The target is a sulfurtransferase TusA family protein from a Pseudomonadota bacterium.

Target sequence: MARTERAAQTLDMKGMNCPMPLIWARNMMEIMEPGESIEVLATDPGTIRDFKVYAKSAGHELVNWSETRGLITILLKKGAA

Starting antibody Fv, numbered sequentially along each chain: VH: EVQLVQSGAEVKKPGASVKVSCKASGYTYTGYIAHWVRQAPGQGLEWMGRIDLESGATNYAQKFQGRVTMTRDTSISTAYMELSRLRSDDTAVYYCARNGLKYWGQGTLVTVSS VL: QSVLTQPPSVSEAPRQRVTISCSGSSSNLRESPFHWYQQLPGKAPKLLIYYNNYRPAGVSDRFSGSKSGTSASLAISGLQSEDEADYYCAAIDLSDNTAVFGGGTKLTVL

A model of the two together, with the target as the first chain:
């Protein structure tokens, strides 16, 4: 656990189709402070690509992601810009 | 930090239109949603609609459909709300809000009187 | 359109705890995040709680939120006279980026 990061908030988007996980995350990110992170849980395979594109265009950091048995877990950190 | 500065108070006659502006400063964004919310004197908050500042796409509360138009000018970081065919019960403070309704403008009082 | 019902007023003594309810009328609200706002007289609303139970930076931990089904609750502990304000819940429908506000609750600290 990084000593300067806030605890991850969890956004449960399992069962939601694209682009809903991204829409929820984008709205939550708009409220969060720079350096805070969210953990996104999803099941739609398109979610990883959507989040990669969003993070790059919005200046956020896609810290990591995994996909195991249909569960996608994404850790997204809000950037300063 | 983000600051939203709205245009000044307006006095209108019934049947006229009003256009309120909301300029963002301290903000290095793209792709955000701007909301408009009004509050009649002594009453609660009433959501009017929102605009996606990136695409220009809008969604209006049913009550205002056909009377409200929301636009933006991204070159000057400004969102607009226009309400037409004003009537006395449109007298209210009109707020813009951004970042998931976190940041609010100072409000614009619109008074509709004959 | 969904309706959020709040009690018109609540009151409680200083240093006590009060809760403010927000009851939703539509099953669609089960999947909507709820926000809470404080509005002091003559001021714009201030975000206290977002996504049901998170506080933005700078908001006291005396404020907490929860959601159950289509209903939400704001709790304020250690009541102080400066907590006297109007409080609004809001529900966000993220499928179409729309929102609805509750009617508001006036808090009096007696």
């Amino acid at each position: 656990m990084a000593r300067t990061e806030r605890a991850a908030q969890t956004l449960d988007m399992k069962g939601m189709n694209c682009p809903m996980p991204l829409i929820w995350a984008r709205n939550m990110m708009e409220i969060m402070e720079p350096g805070e992170s969210i953990e996104v849980l999803a099941t739609d395979p398109g979610t990883i690509r959507d989040f990669k594109v969003y993070a790059k265009s919005a200046g956020h950091e896609l810290v990591n992601w995994s996909e195991t048995r249909g569960l996608i877990t994404i850790l997204l950190k809000k950037g300063a810009a | 930090e983000v600051q939203l500065v709205q245009s000044g108070a307006e006095v209108k006659k019934p049947g006229a239109s009003v256009k309120v502006s909301c300029k963002a400063s301290g903000y290095t964004y793209t792709g955000y949603i701007a909301h408009w919310v009004r509050q009649a004197p002594g009453q609660g908050l009433e959501w009017m609609g929102r605009i996606d500042l990136e695409s220009g796409a809008t969604n209006y509360a049913q009550k205002f459909q056909g009377r409200v138009t929301m636009t933006r000018d991204t070159s000057i970081s400004t969102a607009y709300m226009e309400l037409s065919r004003l009537r006395s019960d449109d007298t209210a403070v009109y707020y813009c809000a951004r970042n998931g309704l976190k940041y609010w403008g100072q409000g614009t009082l619109v008074t509709v009187s004959s | 359109q969904s309706v959020l019902t709040q009690p018109p007023s609540v009151s409680e003594a200083p240093r006590q705890r009060v809760t403010i309810s927000c009851s939703g009328s539509s099953s669609n609200l089960r999947e909507s995040p709820f926000h809470w706002y404080q509005q002091l007289p003559g001021k714009a609303p201030k975000l206290l709680i977002y996504y049901n139970n998170y506080r933005p930076a700078g908001v006291s931990d005396r404020f907490s939120g929860s959601k159950s089904g289509t209903s939400a609750s704001l709790a304020i502990s250690g009541l102080q006279s400066e907590d006297e304000a109007d409080y609004y819940c809001a529900a966000i429908d993220l499928s179409d980026n729309t929102a609805v506000f509750g009617g508001g609750t006036k808090l009096t600290v007696l």

Every structure and binding outcome here is a prediction from a modeled interface, not a measurement.

The first variant changes the starting design, the initial baseline, with heavy Tyr32 to Thr, heavy Asn99 to Ser, light Pro33 to Tyr and light Tyr50 to Trp. Heavy Tyr32 grazes target Arg26 and Glu30, and heavy Asn99 hydrogen-bonds to the Glu30 backbone. Light Pro33 rests on target Trp24, while light Tyr50, a framework residue, lies against target Met28 and Ile31. The variant is a far poorer predicted binder, and the model cannot place it reliably. The larger rings may crowd the target's helical face, but no single mutation can be blamed.

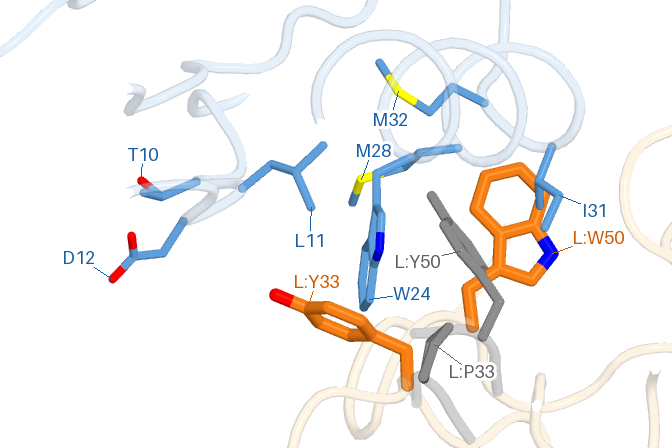
Light Tyr50 to Trp and Pro33 to Tyr, overlaid on the baseline pose near target Trp24, Met28 and Ile31, with old side chains gray, new ones orange and target residues blue. These views use one predicted model apiece and draw its polar contacts as dashes; the text counts only contacts that most of the models share.

Another variant combines four light-chain mutations: Pro33 to Met, His35 to Trp, Tyr50 to Gln and Ser95 to Val. Pro33 and Tyr50 make the contacts just described, while His35 brushes target Ile31 and Ser95 brushes target Met20. Predicted affinity falls steeply, with no dependable binding mode. A polar Gln is probably a weak substitute for a ring against target Met28 and Ile31, though the other mutations may matter as much.

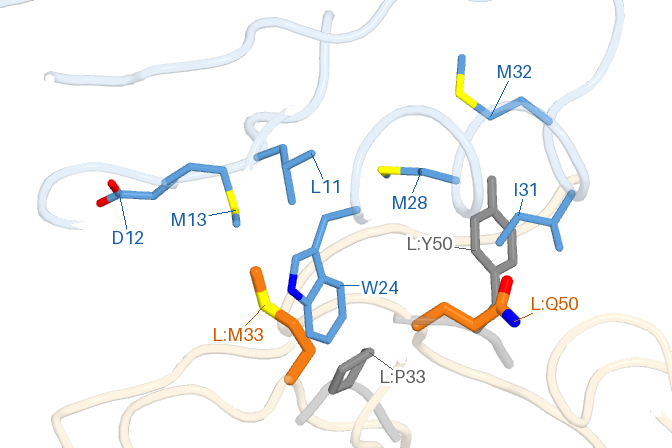
Light Tyr50 to Gln and Pro33 to Met near target Trp24, Met28 and Ile31.

Heavy Asp52 to Gln lengthens and neutralizes a CDR-H2 side chain that has no consistent contact with the target. The variant ranks worse, and its placement is uncertain. The contacts do not explain this result.

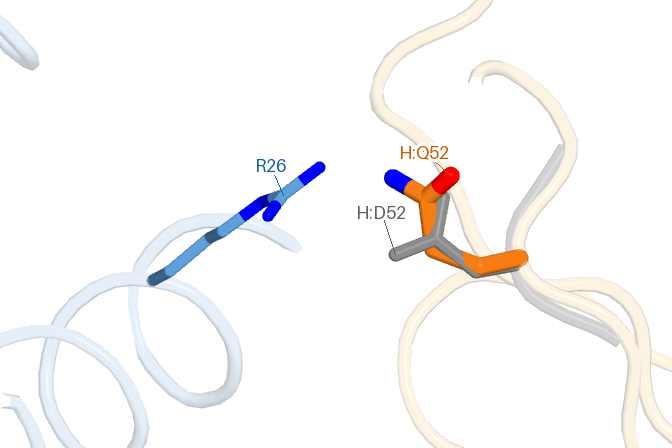
Heavy Asp52 to Gln, overlaid on the baseline pose near target Arg26.

Heavy Tyr32 to Lys and Asn99 to Tyr come together with light Glu31 to Ile and Tyr50 to Met. The two heavy residues border target Glu30, light Glu31 grazes target Met16 and Trp24, and light Tyr50 covers target Met28 and Ile31. This combination ranks far worse and yields no trustworthy complex. Replacing both the hydrogen-bonding Asn and the light-chain ring could undermine neighboring anchors, but their effects are not separated.

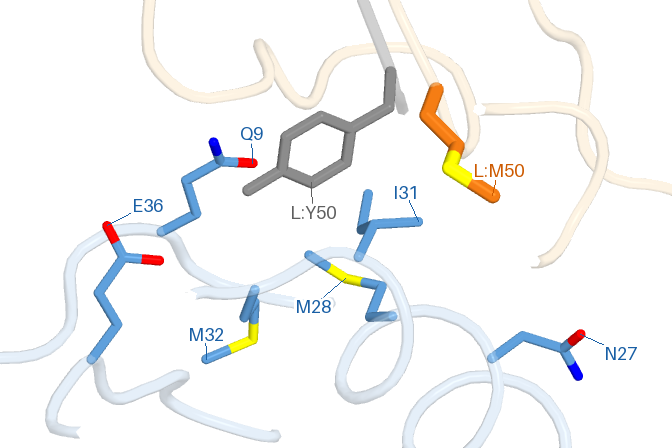
Light Tyr50 to Met near target Asn27, Met28 and Ile31.

Light Leu94 to Thr alters a CDR-L3 residue that sits against target Trp24 and Asn27. Predicted affinity falls. Thr makes no lasting contact with the target, probably because its short, partly polar side chain cannot reach the indole surface that Leu covers.

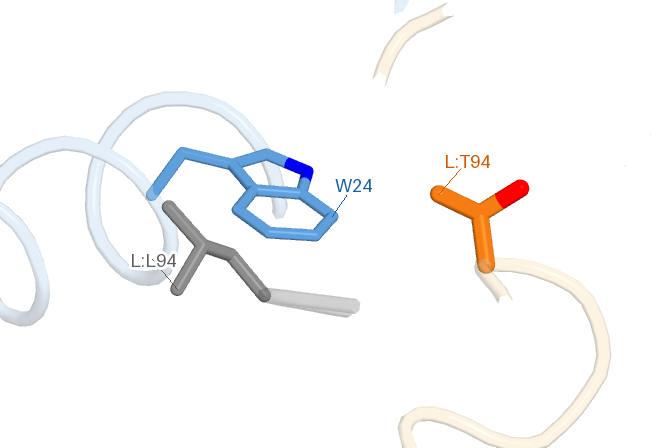
Light Leu94 to Thr near target Trp24, with the baseline overlaid on the variant's pose.

Heavy Lys102 to Trp replaces a CDR-H3 residue that lies along target Ile31, hydrogen-bonds to its backbone and forms a salt bridge with target Glu33. The result is a much poorer predicted binder, which the model cannot position with confidence. Trp has a large nonpolar surface but no positive charge, so it likely cannot reproduce the mix of packing and ion pairing that the slender Lys supplies.

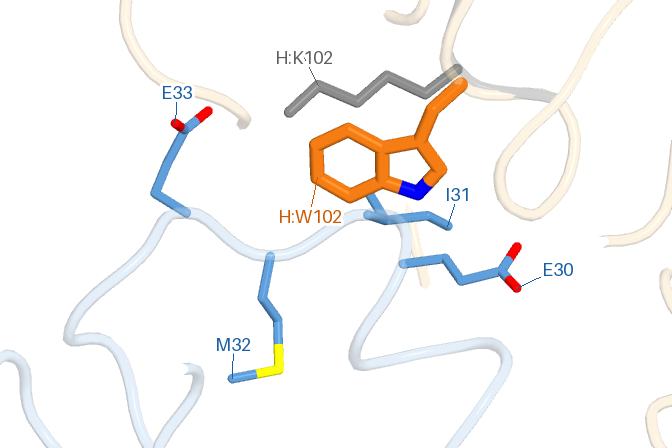
Heavy Lys102 to Trp, overlaid on the baseline pose near target Glu30, Ile31 and Glu33.

Light Asp96 to Arg reverses a charge in CDR-L3, at a position with no steady target contact. This variant ranks better and becomes the baseline. Arg makes no steady contact either, so the interface offers no direct explanation. A longer-range attraction to the target's acidic residues is possible but unproven.

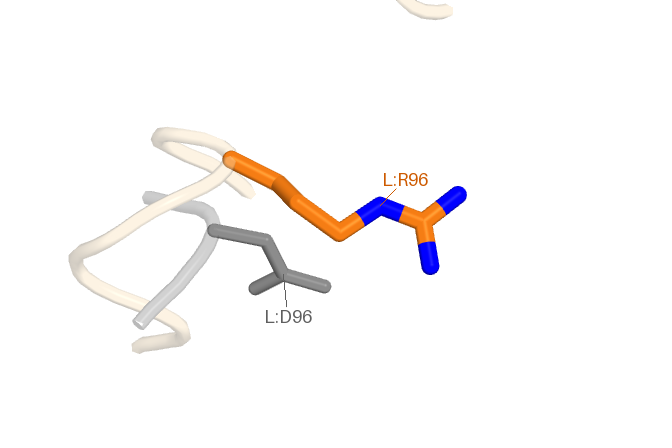
Light Asp96 to Arg, with no target residue near enough to be drawn.

On this baseline, light Tyr50 to Leu changes the side chain covering target Met28 and Ile31. Predicted affinity drops sharply, and no reliable pose emerges. Because the mutation stands alone, it shows that hydrophobic character is not enough here. The reach, flat shape or hydroxyl of Tyr presumably matters.

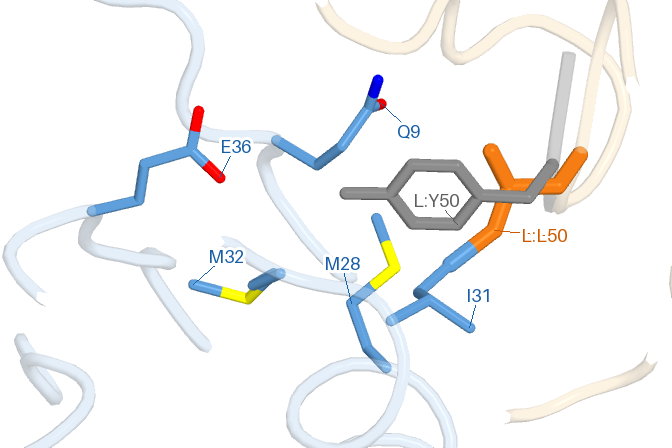
Light Tyr50 to Leu near target Met28, Ile31 and Met32.

Light Leu94 to Phe puts an aromatic ring where Leu meets target Trp24 and Asn27. The variant is a poorer predicted binder. Phe keeps those contacts and also reaches target Ile23, but the pose shifts. Taken with the Thr result, this suggests a site suited to the size of Leu, where extra bulk disturbs the fit.

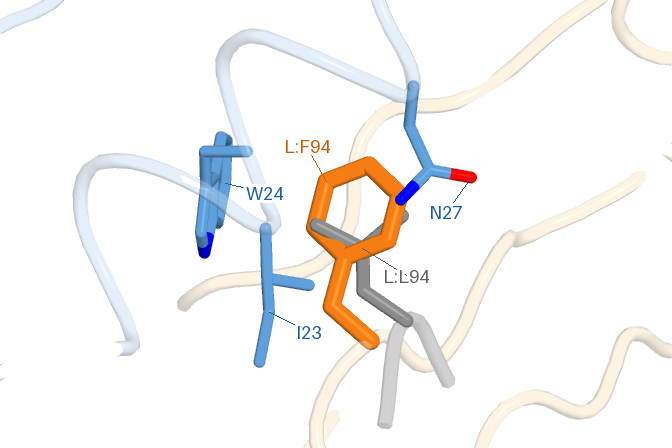
Light Leu94 to Phe near target Ile23, Trp24 and Asn27.

Heavy Lys102 to Tyr revisits the residue that engages target Ile31 and pairs with target Glu33. It ranks far worse, without a dependable placement. The Tyr hydroxyl can donate a hydrogen bond but cannot form a salt bridge, so both aromatic substitutions point to a need for a flexible, positively charged side chain.

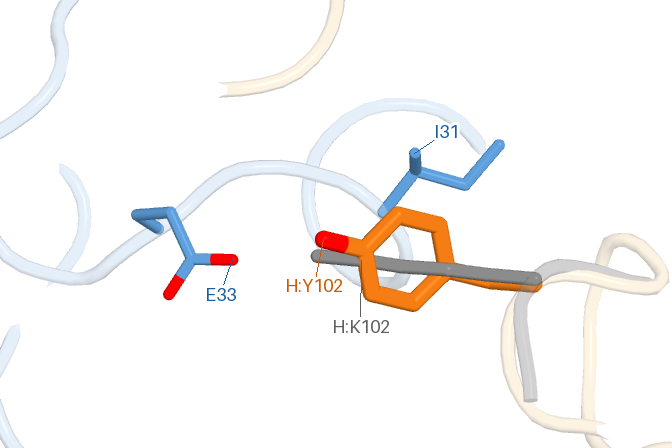
Heavy Lys102 to Tyr, overlaid on the baseline pose near target Ile31 and Glu33.

Heavy Gly31 to Tyr adds a side chain in CDR-H1, where Gly only skims target Glu30. Predicted affinity is essentially unchanged, and the baseline keeps Gly. The new ring lies against Glu30 and hydrogen-bonds to target Lys78, and the heavy Gly100 backbone picks up a hydrogen bond to Glu30 in this model. Such contacts with charged surface residues may only repay the cost of displacing water.

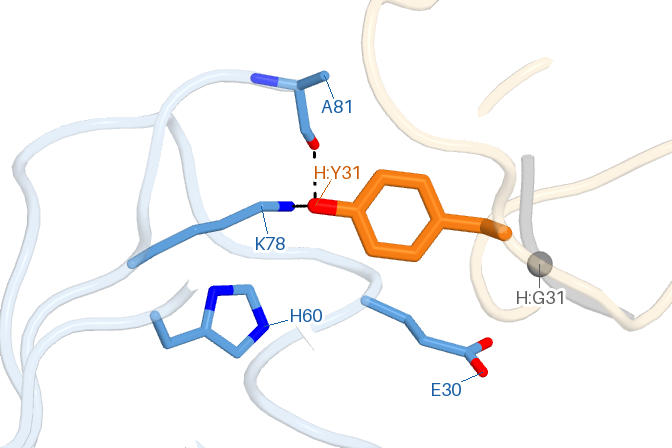
Heavy Gly31 to Tyr near target Glu30, His60, Lys78 and Ala81.

Heavy Lys102 to Glu is combined with light Pro33 to His, Tyr50 to Met and Tyr51 to Asn. In the baseline, heavy Lys102 holds target Ile31 and Glu33, light Pro33 meets target Trp24, and light Tyr50 meets target Met28 and Ile31. Light Tyr51, in CDR-L2, spans target Trp24, Asn27, Met28 and Ile31 and hydrogen-bonds to the Met28 backbone. The variant ranks worse. It adopts a different pose, with heavy Glu102 just reaching target Asn27 and light His33 just reaching target Leu11. Light Met50 takes over the helical patch from target Trp24 to Ile31, while light Asn51 contacts and hydrogen-bonds to target Gln9. Losing the salt bridge and both rings probably favors this rearrangement, although the mutations cannot be judged individually.

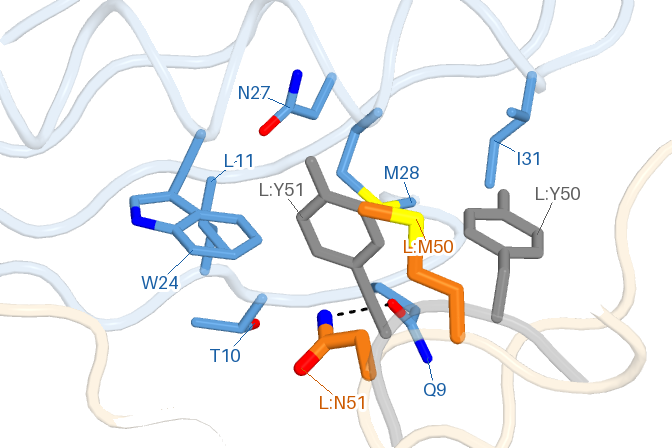
Light Tyr51 to Asn and Tyr50 to Met near target Gln9, Trp24, Asn27, Met28 and Ile31.

A further variant carries heavy Gly31 to Leu, heavy Tyr103 to Glu, light Tyr50 to Phe and light Leu94 to Ile. Heavy Gly31 and Tyr103 lightly touch target Glu30 and Glu33, respectively. Light Tyr50 sits on target Met28 and Ile31, and light Leu94 on target Trp24 and Asn27. Predicted affinity falls a long way. Neither new heavy residue holds a target contact, light Phe50 retains only Ile31, and light Ile94 retains only Trp24. Thinner packing may contribute, as may an acid placed near target Glu33, but neither cause is isolated.

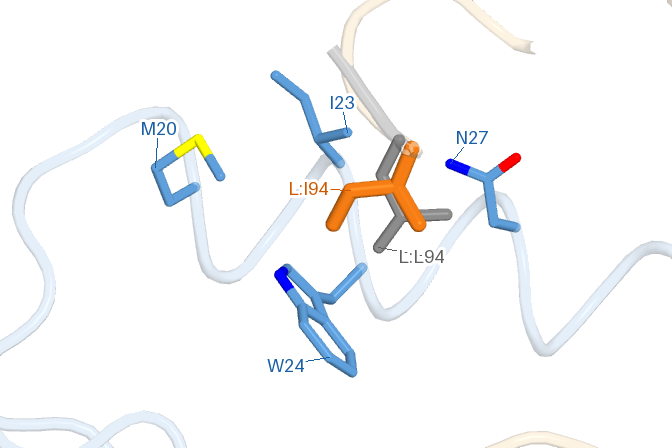
Light Leu94 to Ile near target Met20, Ile23, Trp24 and Asn27.

Light Tyr54 to Phe removes a hydroxyl from a CDR-L2 residue that contacts target Gln9, Thr10 and Met28 and hydrogen-bonds to the Thr10 backbone. The variant is a better predicted binder and becomes the baseline, keeping light Arg96. Phe gives up the hydrogen bond, retains the other contacts and adds target Leu11. The light Arg55 backbone gains a hydrogen bond to target Arg6, while light Tyr51 loses its bond to the Met28 backbone. A purely nonpolar ring likely settles more comfortably between the target's strand and helix, against Leu11 and Met28.

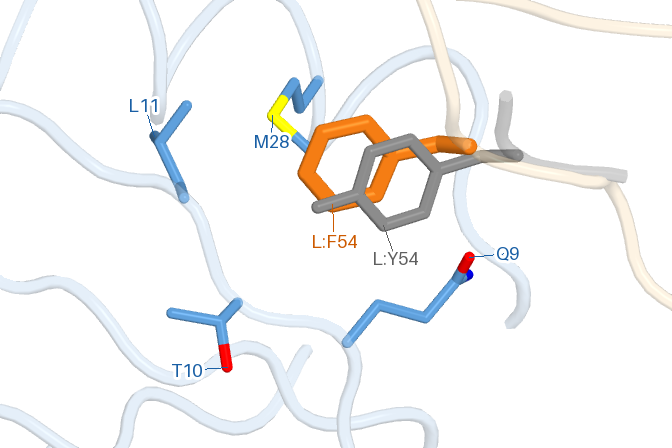
Light Tyr54 to Phe near target Gln9, Thr10, Leu11 and Met28.

Heavy Glu54 to Asp shortens an acidic CDR-H2 side chain with no regular target contact. The variant ranks about level and is not carried forward. Asp also stays clear of the target, so keeping the charge while trimming the length probably changes little.

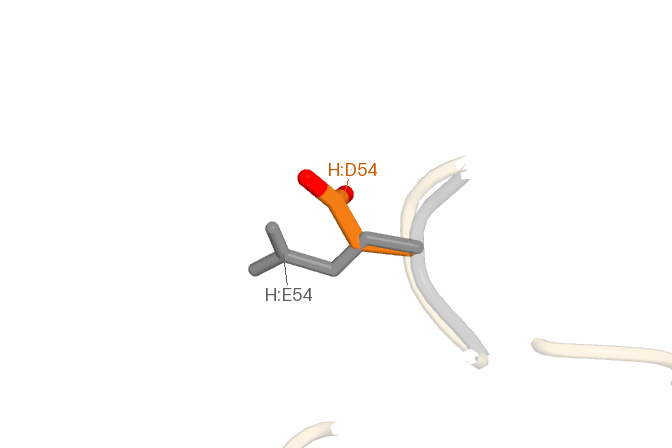
Heavy Glu54 to Asp, with no target residue near enough to be drawn.

Light Glu31 to Ser changes a CDR-L1 residue that only brushes target Trp24. It ranks worse. Ser makes the same faint contact, which leaves the decline unexplained.

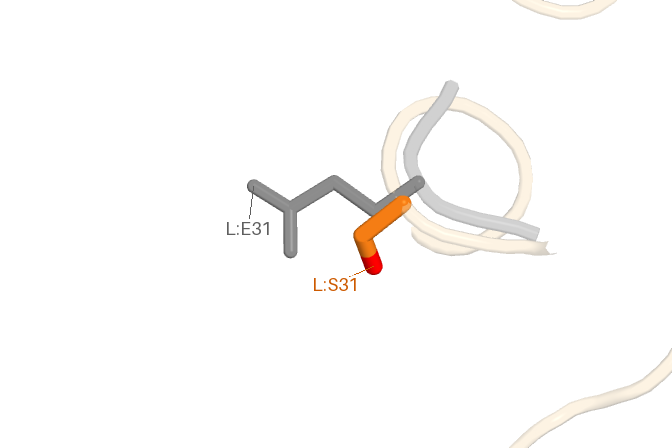
Light Glu31 to Ser, with no target residue near enough to be drawn.

Heavy Gly100 to Gln is joined by light Glu31 to Gly, Asn53 to Ser and Ala99 to Trp. Heavy Gly100, in CDR-H3, hydrogen-bonds to target Glu30 through its backbone. Light Glu31 skims target Trp24, light Asn53 skims target Gln9, and light Ala99 has no steady contact. Predicted affinity rises, and all four mutations enter the baseline. Heavy Gln100 lies against target Asn27, Glu30 and Ile31 and hydrogen-bonds to Glu30. Light Ser53 still grazes Gln9, while light Gly31 and Trp99 make no consistent contact. Elsewhere, heavy Tyr29 reaches target Ala81 and light Tyr51 gains a hydrogen bond to Asn27. Light Tyr51 also lets go of Ile31, and light Leu94 of Asn27. Gln plausibly fills space beside the helix with a suitably polar tip, but the gain belongs to the set as a whole.

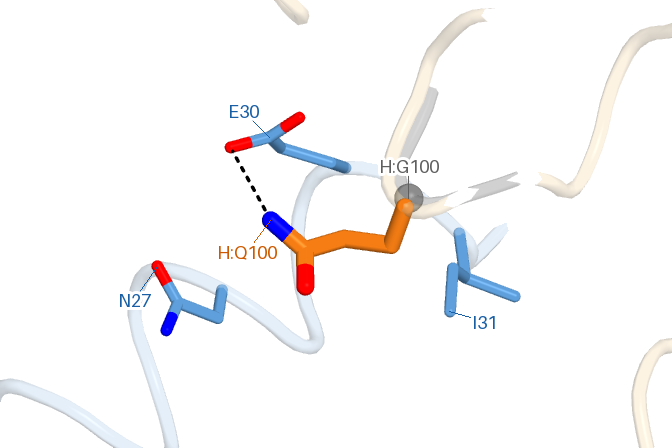
Heavy Gly100 to Gln near target Asn27, Glu30 and Ile31.

This variant is the best design overall, ranking far better than the start, with a confidently predicted interface. It carries heavy Gly100 to Gln and light Glu31 to Gly, Asn53 to Ser, Tyr54 to Phe, Asp96 to Arg and Ala99 to Trp.

Final sequence: VH: EVQLVQSGAEVKKPGASVKVSCKASGYTYTGYIAHWVRQAPGQGLEWMGRIDLESGATNYAQKFQGRVTMTRDTSISTAYMELSRLRSDDTAVYYCARNQLKYWGQGTLVTVSS VL: QSVLTQPPSVSEAPRQRVTISCSGSSSNLRGSPFHWYQQLPGKAPKLLIYYNSFRPAGVSDRFSGSKSGTSASLAISGLQSEDEADYYCAAIDLSRNTWVFGGGTKLTVL

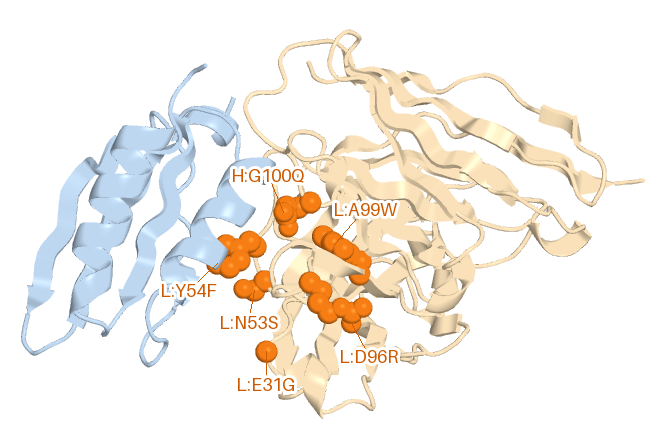
The final complex, with the target pale blue, the antibody pale orange and side chains that differ from the start as orange spheres.

The predictions favor a binder that covers the nonpolar helical face formed by target Trp24, Met28 and Ile31. Light Tyr50 and Tyr51 supply the central rings, light Pro33 and Leu94 meet Trp24, and light Leu47 adds to the packing at Ile31. At light 54, Phe is preferred to Tyr against target Leu11 and Met28, and the neighboring light Arg55 backbone bonds to target Arg6 and Gln9, despite the like charges of the two arginines.

The acidic edge of the site calls for polar partners: heavy Asn99 and Gln100 hydrogen-bond to target Glu30, and the positive charge of heavy Lys102 pairs with target Glu33. Light Arg96 is also favored, for reasons the contacts do not reveal. The predictions argue against replacing light Tyr50, putting aromatics at heavy 102, or swapping light Leu94 for the smaller Thr or the bulkier Phe. Added contacts alone do not guarantee a better rank, as heavy Tyr31 and light Phe94 show.